# Mutations in a minibinder against a bacterial MacB-like periplasmic core domain-containing protein

Target sequence: MTFLPEEDQEFLDSNGIPHELLTEDDGNAKRRGVLFTGFALTGNLRMQQNGSLAVPETCDVLVLIPDGYATTKLDSFYTSLHLKRPDGSDPQNATVTQTLFGKAWQFWSRHLDANDWRVGVDGLRTYLSYVRGELRGA

Starting binder, 81 residues: MTKEKLEKLIDLVGDFAEENGIQPEAFDEFFSSLEEAKELREFAKKELEKVEDPDRRLKVLHAKWFLDHAIEAREEELAAQ

Predicted starting complex, target first:
Amino acid sequence: MTFLPEEDQEFLDSNGIPHELLTEDDGNAKRRGVLFTGFALTGNLRMQQNGSLAVPETCDVLVLIPDGYATTKLDSFYTSLHLKRPDGSDPQNATVTQTLFGKAWQFWSRHLDANDWRVGVDGLRTYLSYVRGELRGA
Amino acid sequence: MTKEKLEKLIDLVGDFAEENGIQPEAFDEFFSSLEEAKELREFAKKELEKVEDPDRRLKVLHAKWFLDHAIEAREEELAAQ
């Protein structure tokens, strides 16, 4: 059973997009997220590995689903690796680590322009394309 | 002219499944000026208001987001001079 809008769940299933639906409740807040496993990276980013910078081929991407979605747009995403620019610096607005669903994530505070989001039309197909672009251009 | 330039950008960004597109830092390879890029972005924004086909909408969005990044990077570069 999914907490996603039907259109989103059909999109993920029809395109064979690997994903898991996550929930947590810490007594004060309930969170829902979609975990995208094996998300392909384009070779432009690095990670610290064994004292040097390596080029990861994939990571996991977490997208939080706000209570008002899909009226409320999606706005931030998280990566399972702490991704860095080739010079070892953090990408813009991606310096913070957060614990969500029992794991540590790099938080990408990247803002989709509100005028680019159309309620009733845009969804995870839209937002995943945004995430790919943000990771490619970091 | 502007419509043709937008269609070329859409093809470069949308068809490659993000494998072969222009990086935002390659501004000078695709645009002759910051003004040209800003005009194309405004044209893309108007196209987004009109487009009804979801697949077409996503293609235009992808191009518009590329333009946002390219313009921001160029403006930051100029501000650092």
């Amino acid at each position: 059973m999914t907490f996603l809008p039907e259109e989103d769940q059909e999109f993920l299933d029809s395109n064979g997009i690997p994903h898991e639906l996550l929930t947590e409740d810490d007594g004060n807040a309930k969170r829902r997220g979609v975990l995208f496993t094996g998300f392909a990276l384009t070779g432009n980013l690095r990670m610290q590995q064994n004292g040097s910078l390596a080029v990861p081929e994939t990571c996991d991407v977490l997208v939080l689903i706000p209570d008002g979605y899909a009226t409320t747009k999606l706005d931030s995403f998280y990566t399972s690796l702490h991704l860095k620019r080739p010079d070892g610096s953090d990408p813009q607005n991606a310096t913070v680590t957060q614990t969500l669903f029992g794991k540590a994530w790099q938080f990408w505070s990247r803002h989709l322009d509100a005028n680019d989001w159309r309620v009733g039309v845009d969804g995870l197909r839209t937002y995943l394309s945004y995430v790919r672009g943000e990771l490619r251009g970091a | 002219m502007t419509k043709e330039k937008l269609e070329k950008l859409i093809d470069l960004v949308g068809d490659f499944a993000e494998e072969n597109g222009i990086q935002p830092e390659a501004f000078d390879e695709f645009f002759s000026s910051l003004e040209e890029a800003k005009e194309l972005r405004e044209f893309a924004k108007k196209e987004l208001e009109k487009v009804e086909d979801p697949d077409r909408r996503l293609k235009v969005l992808h191009a518009k987001w590329f333009l946002d990044h390219a313009i921001e990077a160029r403006e930051e570069e100029l501000a650092a001079q």

The target site combines a helical surface, including Arg125, Thr126, Ser129, Tyr130 and Glu134, with nearby charged residues such as Asp113, Asp116, Arg118 and Asp122. The binder meets it mainly through helix 4, while the backbone at binder Leu48 and Val51 hydrogen-bonds to target Arg118.

All structures and binding outcomes are computational estimates, and none has been measured. Each design is built on and compared with the parent, the best design up to that point.

## Glutamate 18 to glutamine and glutamate 19 to aspartate

Per the model, these helix 1 mutations probably leave recognition of the target intact. Both glutamates only graze target Arg136. Gln18 has no steady contact and Asp19 merely brushes target Thr42, so little is exchanged, although binder Arg57 now also rests against target Asp122. The parent is kept.

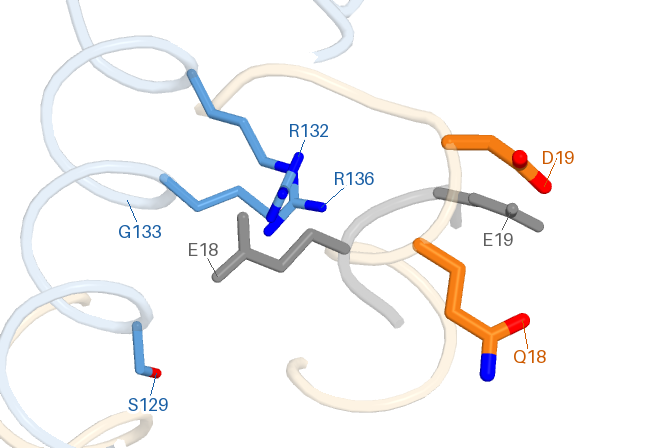
Glutamate 18 to glutamine and glutamate 19 to aspartate near target Arg132 and Arg136, with old side chains gray, new ones orange and target residues blue. The close-ups each come from a single predicted structure, whose polar contacts are dashed; the text counts only contacts that most of the models share.

## Glutamate 49 to tyrosine and histidine 62 to asparagine

The predicted effect of this pair on affinity is beneficial. In helix 4, His62 scarcely reaches target Ser129, whereas the smaller amide of Asn62 hydrogen-bonds to it. Position 49, in helix 3, stays marginal to target Arg118, and binder Trp65 loses its packing against target Thr126. The new bond plausibly helps, but neither mutation is tested alone. Both are carried forward.

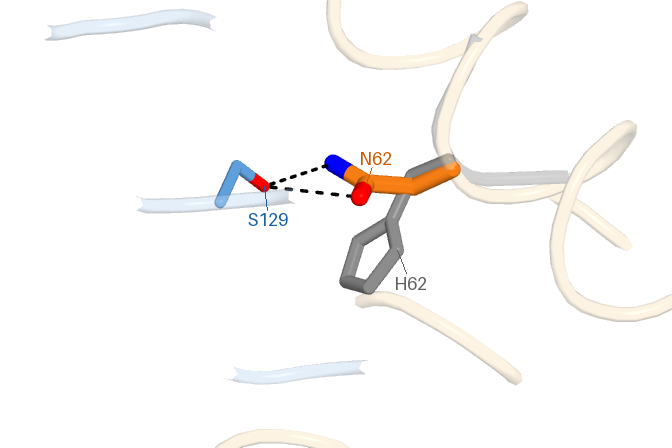
Histidine 62 to asparagine beside target Ser129.

## Leucine 58 to tyrosine

Tyrosine at this helix 4 position is a predicted regression from the parent. Like leucine, it lies against target Arg125, Thr126 and Ser129, and it adds a hydrogen bond to Ser129. However, binder Lys64 loses its salt bridge to target Asp113, suggesting that the larger ring shifts the helix. Leu58 stays.

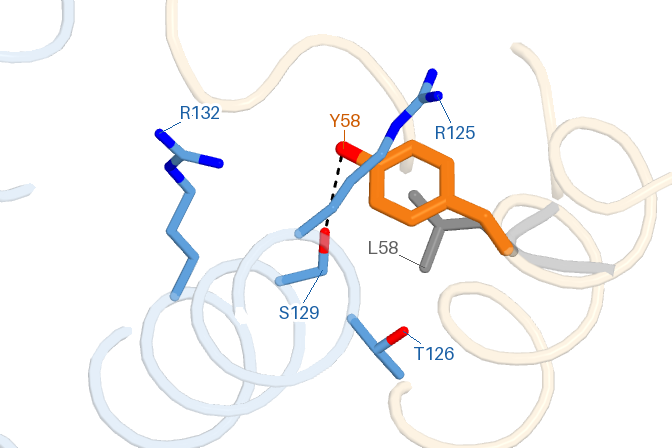
Leucine 58 to tyrosine among target Arg125, Thr126, Ser129 and Arg132.

## Histidine 69 to arginine and glutamate 76 to asparagine

Together, these helix 4 mutations are expected to make the binder hold the target more tightly. His69 hydrogen-bonds to target Glu134. The longer, positive Arg69 forms a salt bridge with it, lies against target Gly133 and Glu134, and hydrogen-bonds to the Gly133 backbone. Binder Gln23 also gains packing and a hydrogen bond at target Arg136, while position 76 remains peripheral to target Gln92. This design becomes the parent.

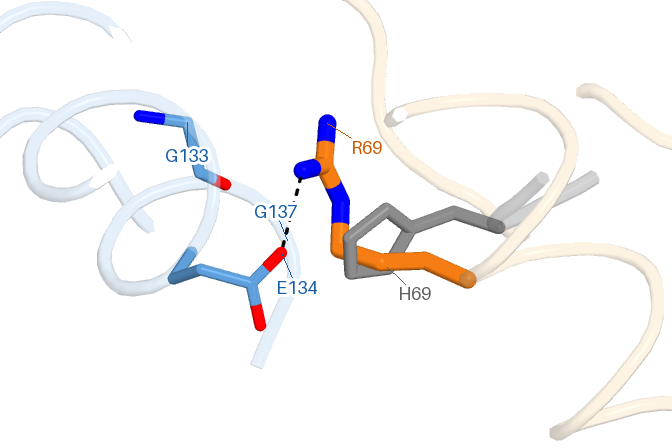
Histidine 69 to arginine near target Gly133, Glu134 and Gly137.

## Valine 51 to alanine and asparagine 62 to leucine

The model indicates that this pair probably impairs recognition severely, and it cannot place the binder reliably. In the parent, loop residue Val51 only skims target Arg118, and Asn62 now only skims target Ser129. Leucine cannot hydrogen-bond through its side chain, but such light contacts do not explain so large a loss. Neither mutation is kept.

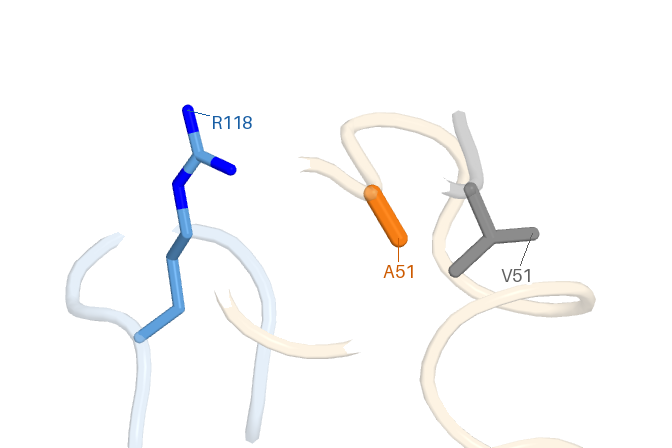
Valine 51 to alanine beside target Arg118.

## Lysine 64 to aspartate and aspartate 68 to glutamine

The computed effect of these helix 4 mutations on affinity is strongly detrimental, with no dependable bound arrangement. Lys64 forms salt bridges with target Asp113 and Asp116, so aspartate would replace attraction with repulsion. That likely outweighs any relief from neutralizing binder Asp68, which sits near the like-charged target Asp116. The parent stands.

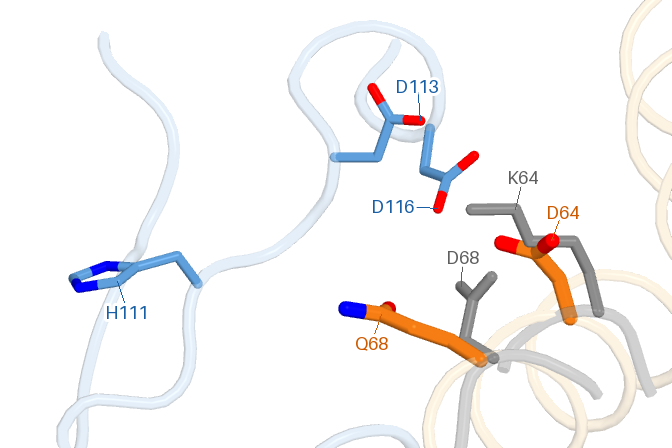
Lysine 64 to aspartate and aspartate 68 to glutamine, laid onto the parent's pose near target His111, Asp113 and Asp116.

## Alanine 17 to serine and asparagine 20 to histidine

This helix 1 pair brings essentially no predicted change from the parent. Ser17 gives up alanine's faint contact with target Arg132, and His20, like asparagine, only brushes target Arg136. Binder Gln23 loses its hydrogen bond to the Arg136 backbone at no evident cost. The parent is retained.

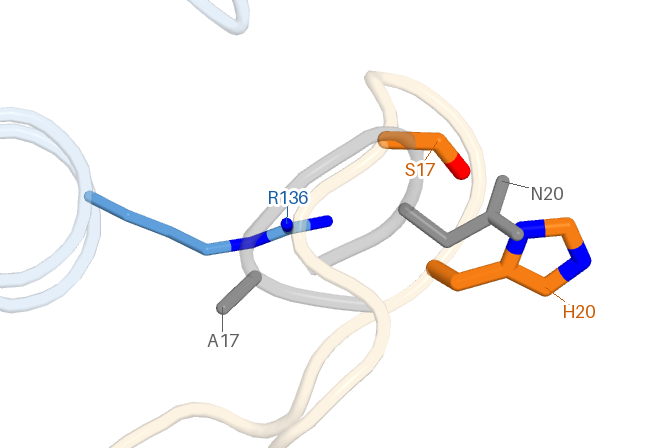
Alanine 17 to serine and asparagine 20 to histidine, with target Arg136.

## Lysine 64 to asparagine and glutamate 72 to glutamine

With these helix 4 mutations, the binder is expected to hold the target far less tightly. Short, neutral Asn64 loses lysine's salt bridges to target Asp113 and Asp116 and hardly reaches the latter. Gln72 loses only a glancing contact with target Gln92, so the missing positive charge is the likelier cause. Binder Gln23 and Pro24 also lose contacts with target Arg136 and Gly137. Both mutations are dropped.

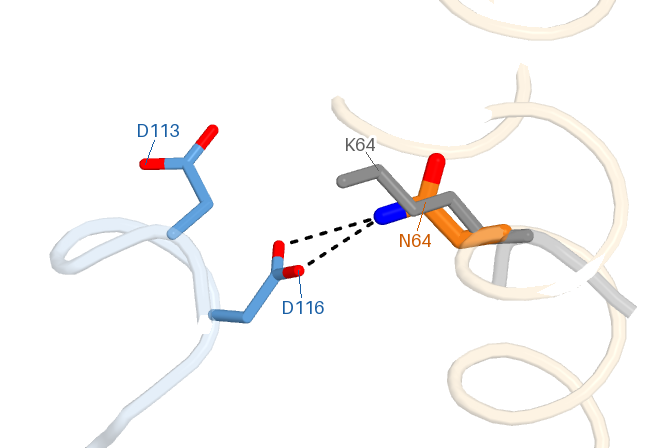
Lysine 64 to asparagine beside target Asp113 and Asp116.

## Alanine 17 to glutamine and glutamate 25 to aspartate

Per the model, this pair probably leaves recognition much as it is. Gln17 grazes target Ser129 as well as Arg132, and position 25, in helix 2, has no lasting target contact either way. Binder Gln23 lets go of target Arg136, again without apparent penalty. The parent is unchanged.

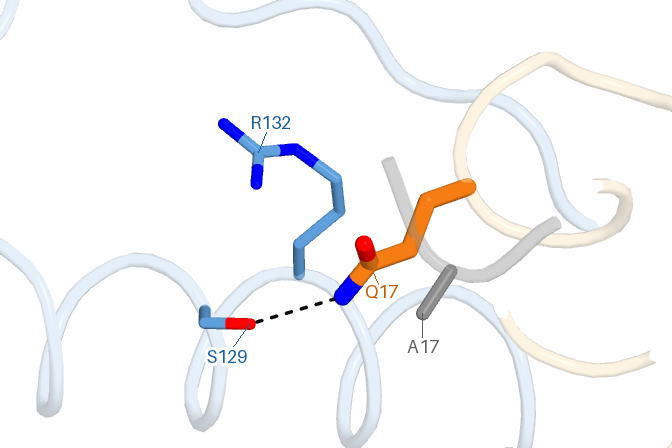
Alanine 17 to glutamine near target Ser129 and Arg132.

## Asparagine 62 to threonine and arginine 69 to tyrosine

The predicted effect of these mutations on affinity is highly detrimental. Thr62 brushes target Ser129 much as asparagine does, but uncharged Tyr69 keeps none of arginine's contacts with target Gly133 and Glu134. Binder Gln23 and Pro24 also release target Arg136 and Gly137. The contacts point to position 69, although threonine may contribute. Neither is carried forward.

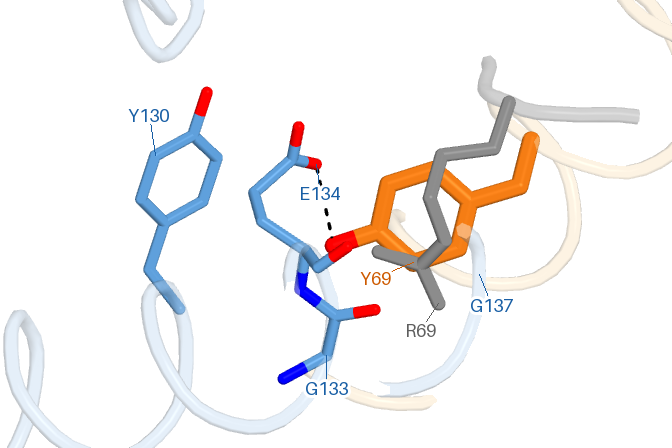
Arginine 69 to tyrosine near target Tyr130, Gly133, Glu134 and Gly137.

## Arginine 69 to serine

Serine here is a computed step back from the parent. It only just reaches target Glu134, losing the salt bridge, the packing and the hydrogen bond to the target Gly133 backbone. This single mutation isolates the value of Arg69, which probably lies in combining reach with positive charge. Arginine stays.

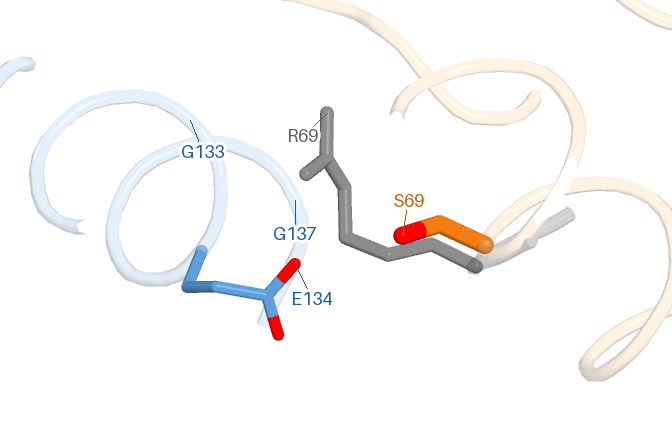
Arginine 69 to serine near target Gly133, Glu134 and Gly137.

## Alanine 17 to tryptophan and leucine 61 to histidine

This pair is predicted to weaken the binder's grip greatly, and no trustworthy complex emerges. Leu61, in helix 4, rests against target Asp116, where a rigid, polar ring may fit poorly. Position 17 tolerates serine and glutamine, but tryptophan is much bulkier, so either mutation could be responsible. The parent is kept.

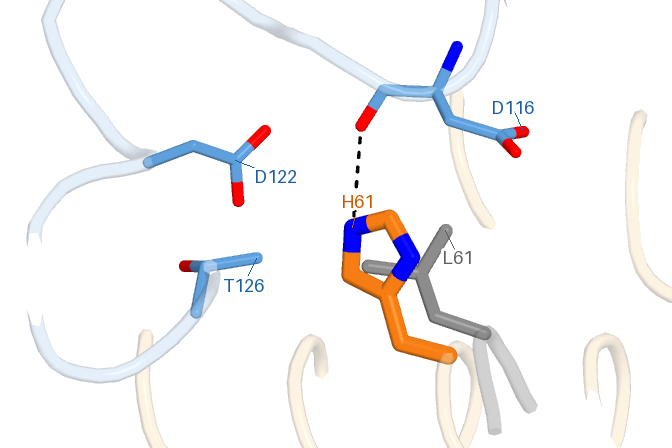
Leucine 61 to histidine near target Asp116, Asp122 and Thr126.

## Arginine 57 to methionine

According to the model, this helix 4 mutation probably impairs recognition profoundly, leaving the binder's position uncertain. Arg57 forms a salt bridge with target Asp122, hydrogen-bonds to the target Asp116 backbone and lies along target Arg118 despite their like charges. Methionine is long but lacks the charged, hydrogen-bonding tip that appears to anchor this end of the helix. Arg57 is retained.

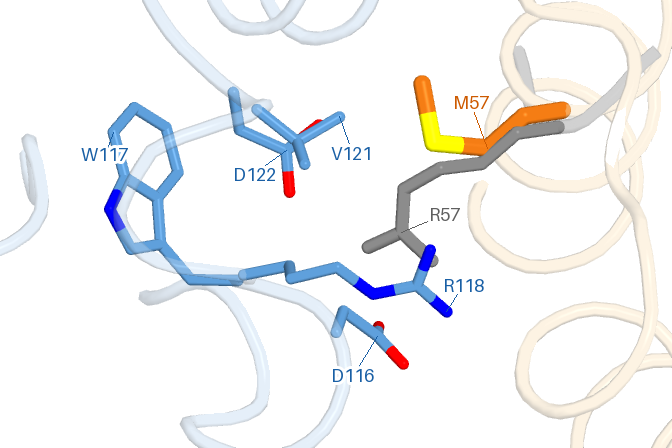
Arginine 57 to methionine, laid onto the parent's pose near target Asp116, Trp117, Arg118, Val121 and Asp122.

## Isoleucine 22 to phenylalanine

The expected effect of this loop mutation on affinity is strongly beneficial. Ile22 only grazes target Arg136. Phe22 settles against target Tyr130, Gly133 and Glu134, and its backbone hydrogen-bonds to that of Gly133. Glycine has no side chain, which probably lets the flat ring lie close to the target helix. The gain comes even though binder Gln23 and Pro24 lose their contacts with target Arg136 and Gly137, and binder Arg69 approaches the like-charged target Arg110. This design becomes the parent.

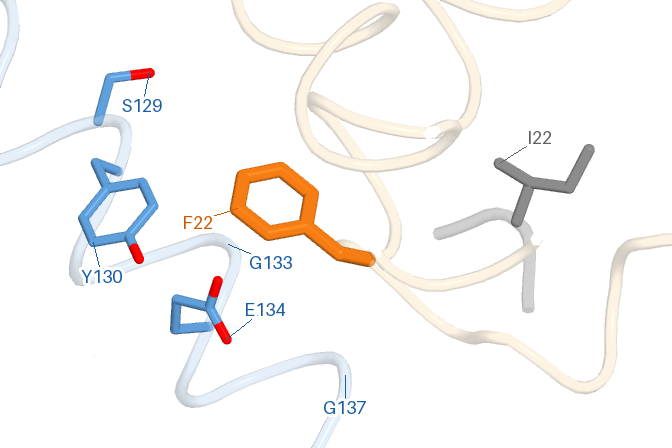
Isoleucine 22 to phenylalanine near target Ser129, Tyr130, Gly133, Glu134 and Gly137, with the old binder laid onto the new pose.

## Leucine 58 to asparagine

Asparagine here is predicted to perform about as well as the parent. It trades leucine's packing against target Arg125 and Thr126 for a hydrogen bond to the Arg125 backbone, while binder Asp68 nears the like-charged target Asp113. Alongside the tyrosine result, this suggests that size matters more than polarity at position 58. Leucine is kept.

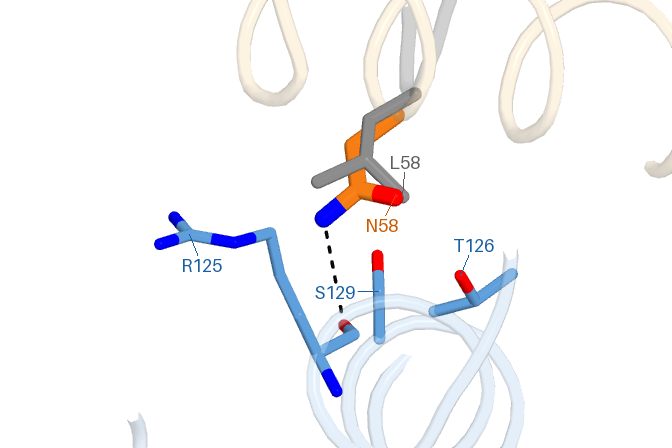
Leucine 58 to asparagine beside target Arg125, Thr126 and Ser129.

## Valine 51 to glycine and lysine 64 to glutamate

These mutations are expected to make the binder hold on much less tightly, and no reliable binding geometry is found. Glu64 would face target Asp113 and Asp116 with the same charge, while glycine may loosen the loop where the Val51 backbone hydrogen-bonds to target Arg118. Their effects cannot be separated, and the parent stands.

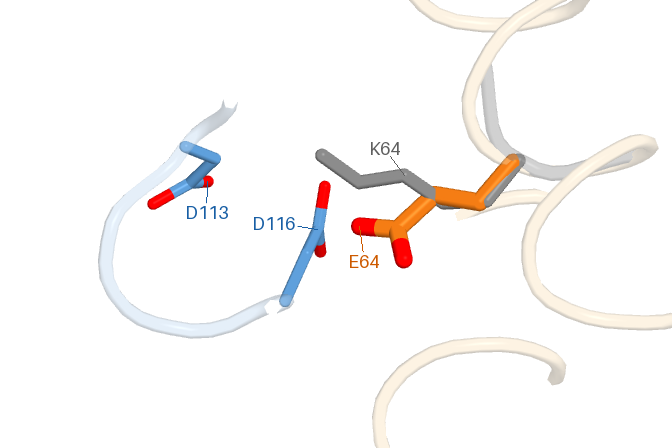
Lysine 64 to glutamate, laid onto the parent's pose beside target Asp113 and Asp116.

## What the predictions favor at this site

The best design adds Phe22, Tyr49, Asn62, Arg69 and Asn76 to the starting binder. It is predicted to bind far better, with a confidently modelled interface.

Final sequence: MTKEKLEKLIDLVGDFAEENGFQPEAFDEFFSSLEEAKELREFAKKELYKVEDPDRRLKVLNAKWFLDRAIEARENELAAQ

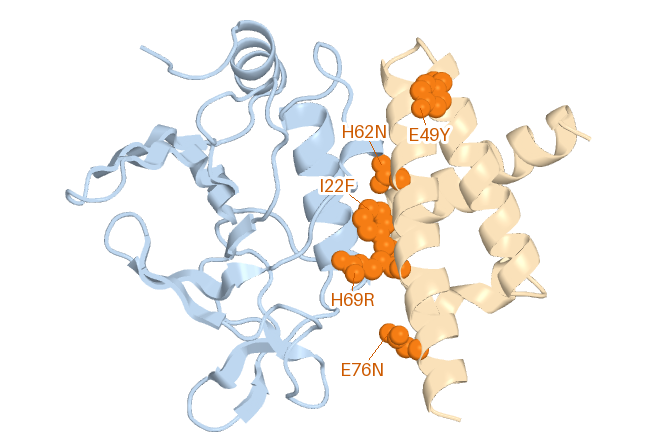
The final complex, with the target pale blue, the binder pale orange and side chains that differ from the start as orange spheres.

The predictions favor long, positive binder side chains facing the target's acidic residues: Arg57 at Asp122, Lys64 at Asp113 and Asp116, and Arg69 at Glu134. Single mutations support Arg57 and Arg69. Every Lys64 replacement fares far worse, though always alongside another mutation.

They also favor an aromatic ring at binder position 22, against target Tyr130, Gly133 and Glu134. Binder Trp65, never mutated, adjoins this patch, touching target Thr126 and Tyr130 and hydrogen-bonding to target Asp116. Position 58 suits a modest side chain, either leucine or asparagine. Paired mutations give weaker support for keeping binder Val51 near target Arg118, Leu61 against target Asp116 and Asn62 at target Ser129.

The changes to avoid are removing or reversing the positive charges at binder positions 57, 64 and 69, and placing a bulky ring at 58. Conservative mutations at peripheral binder positions 17 to 20 and 25 make little predicted difference.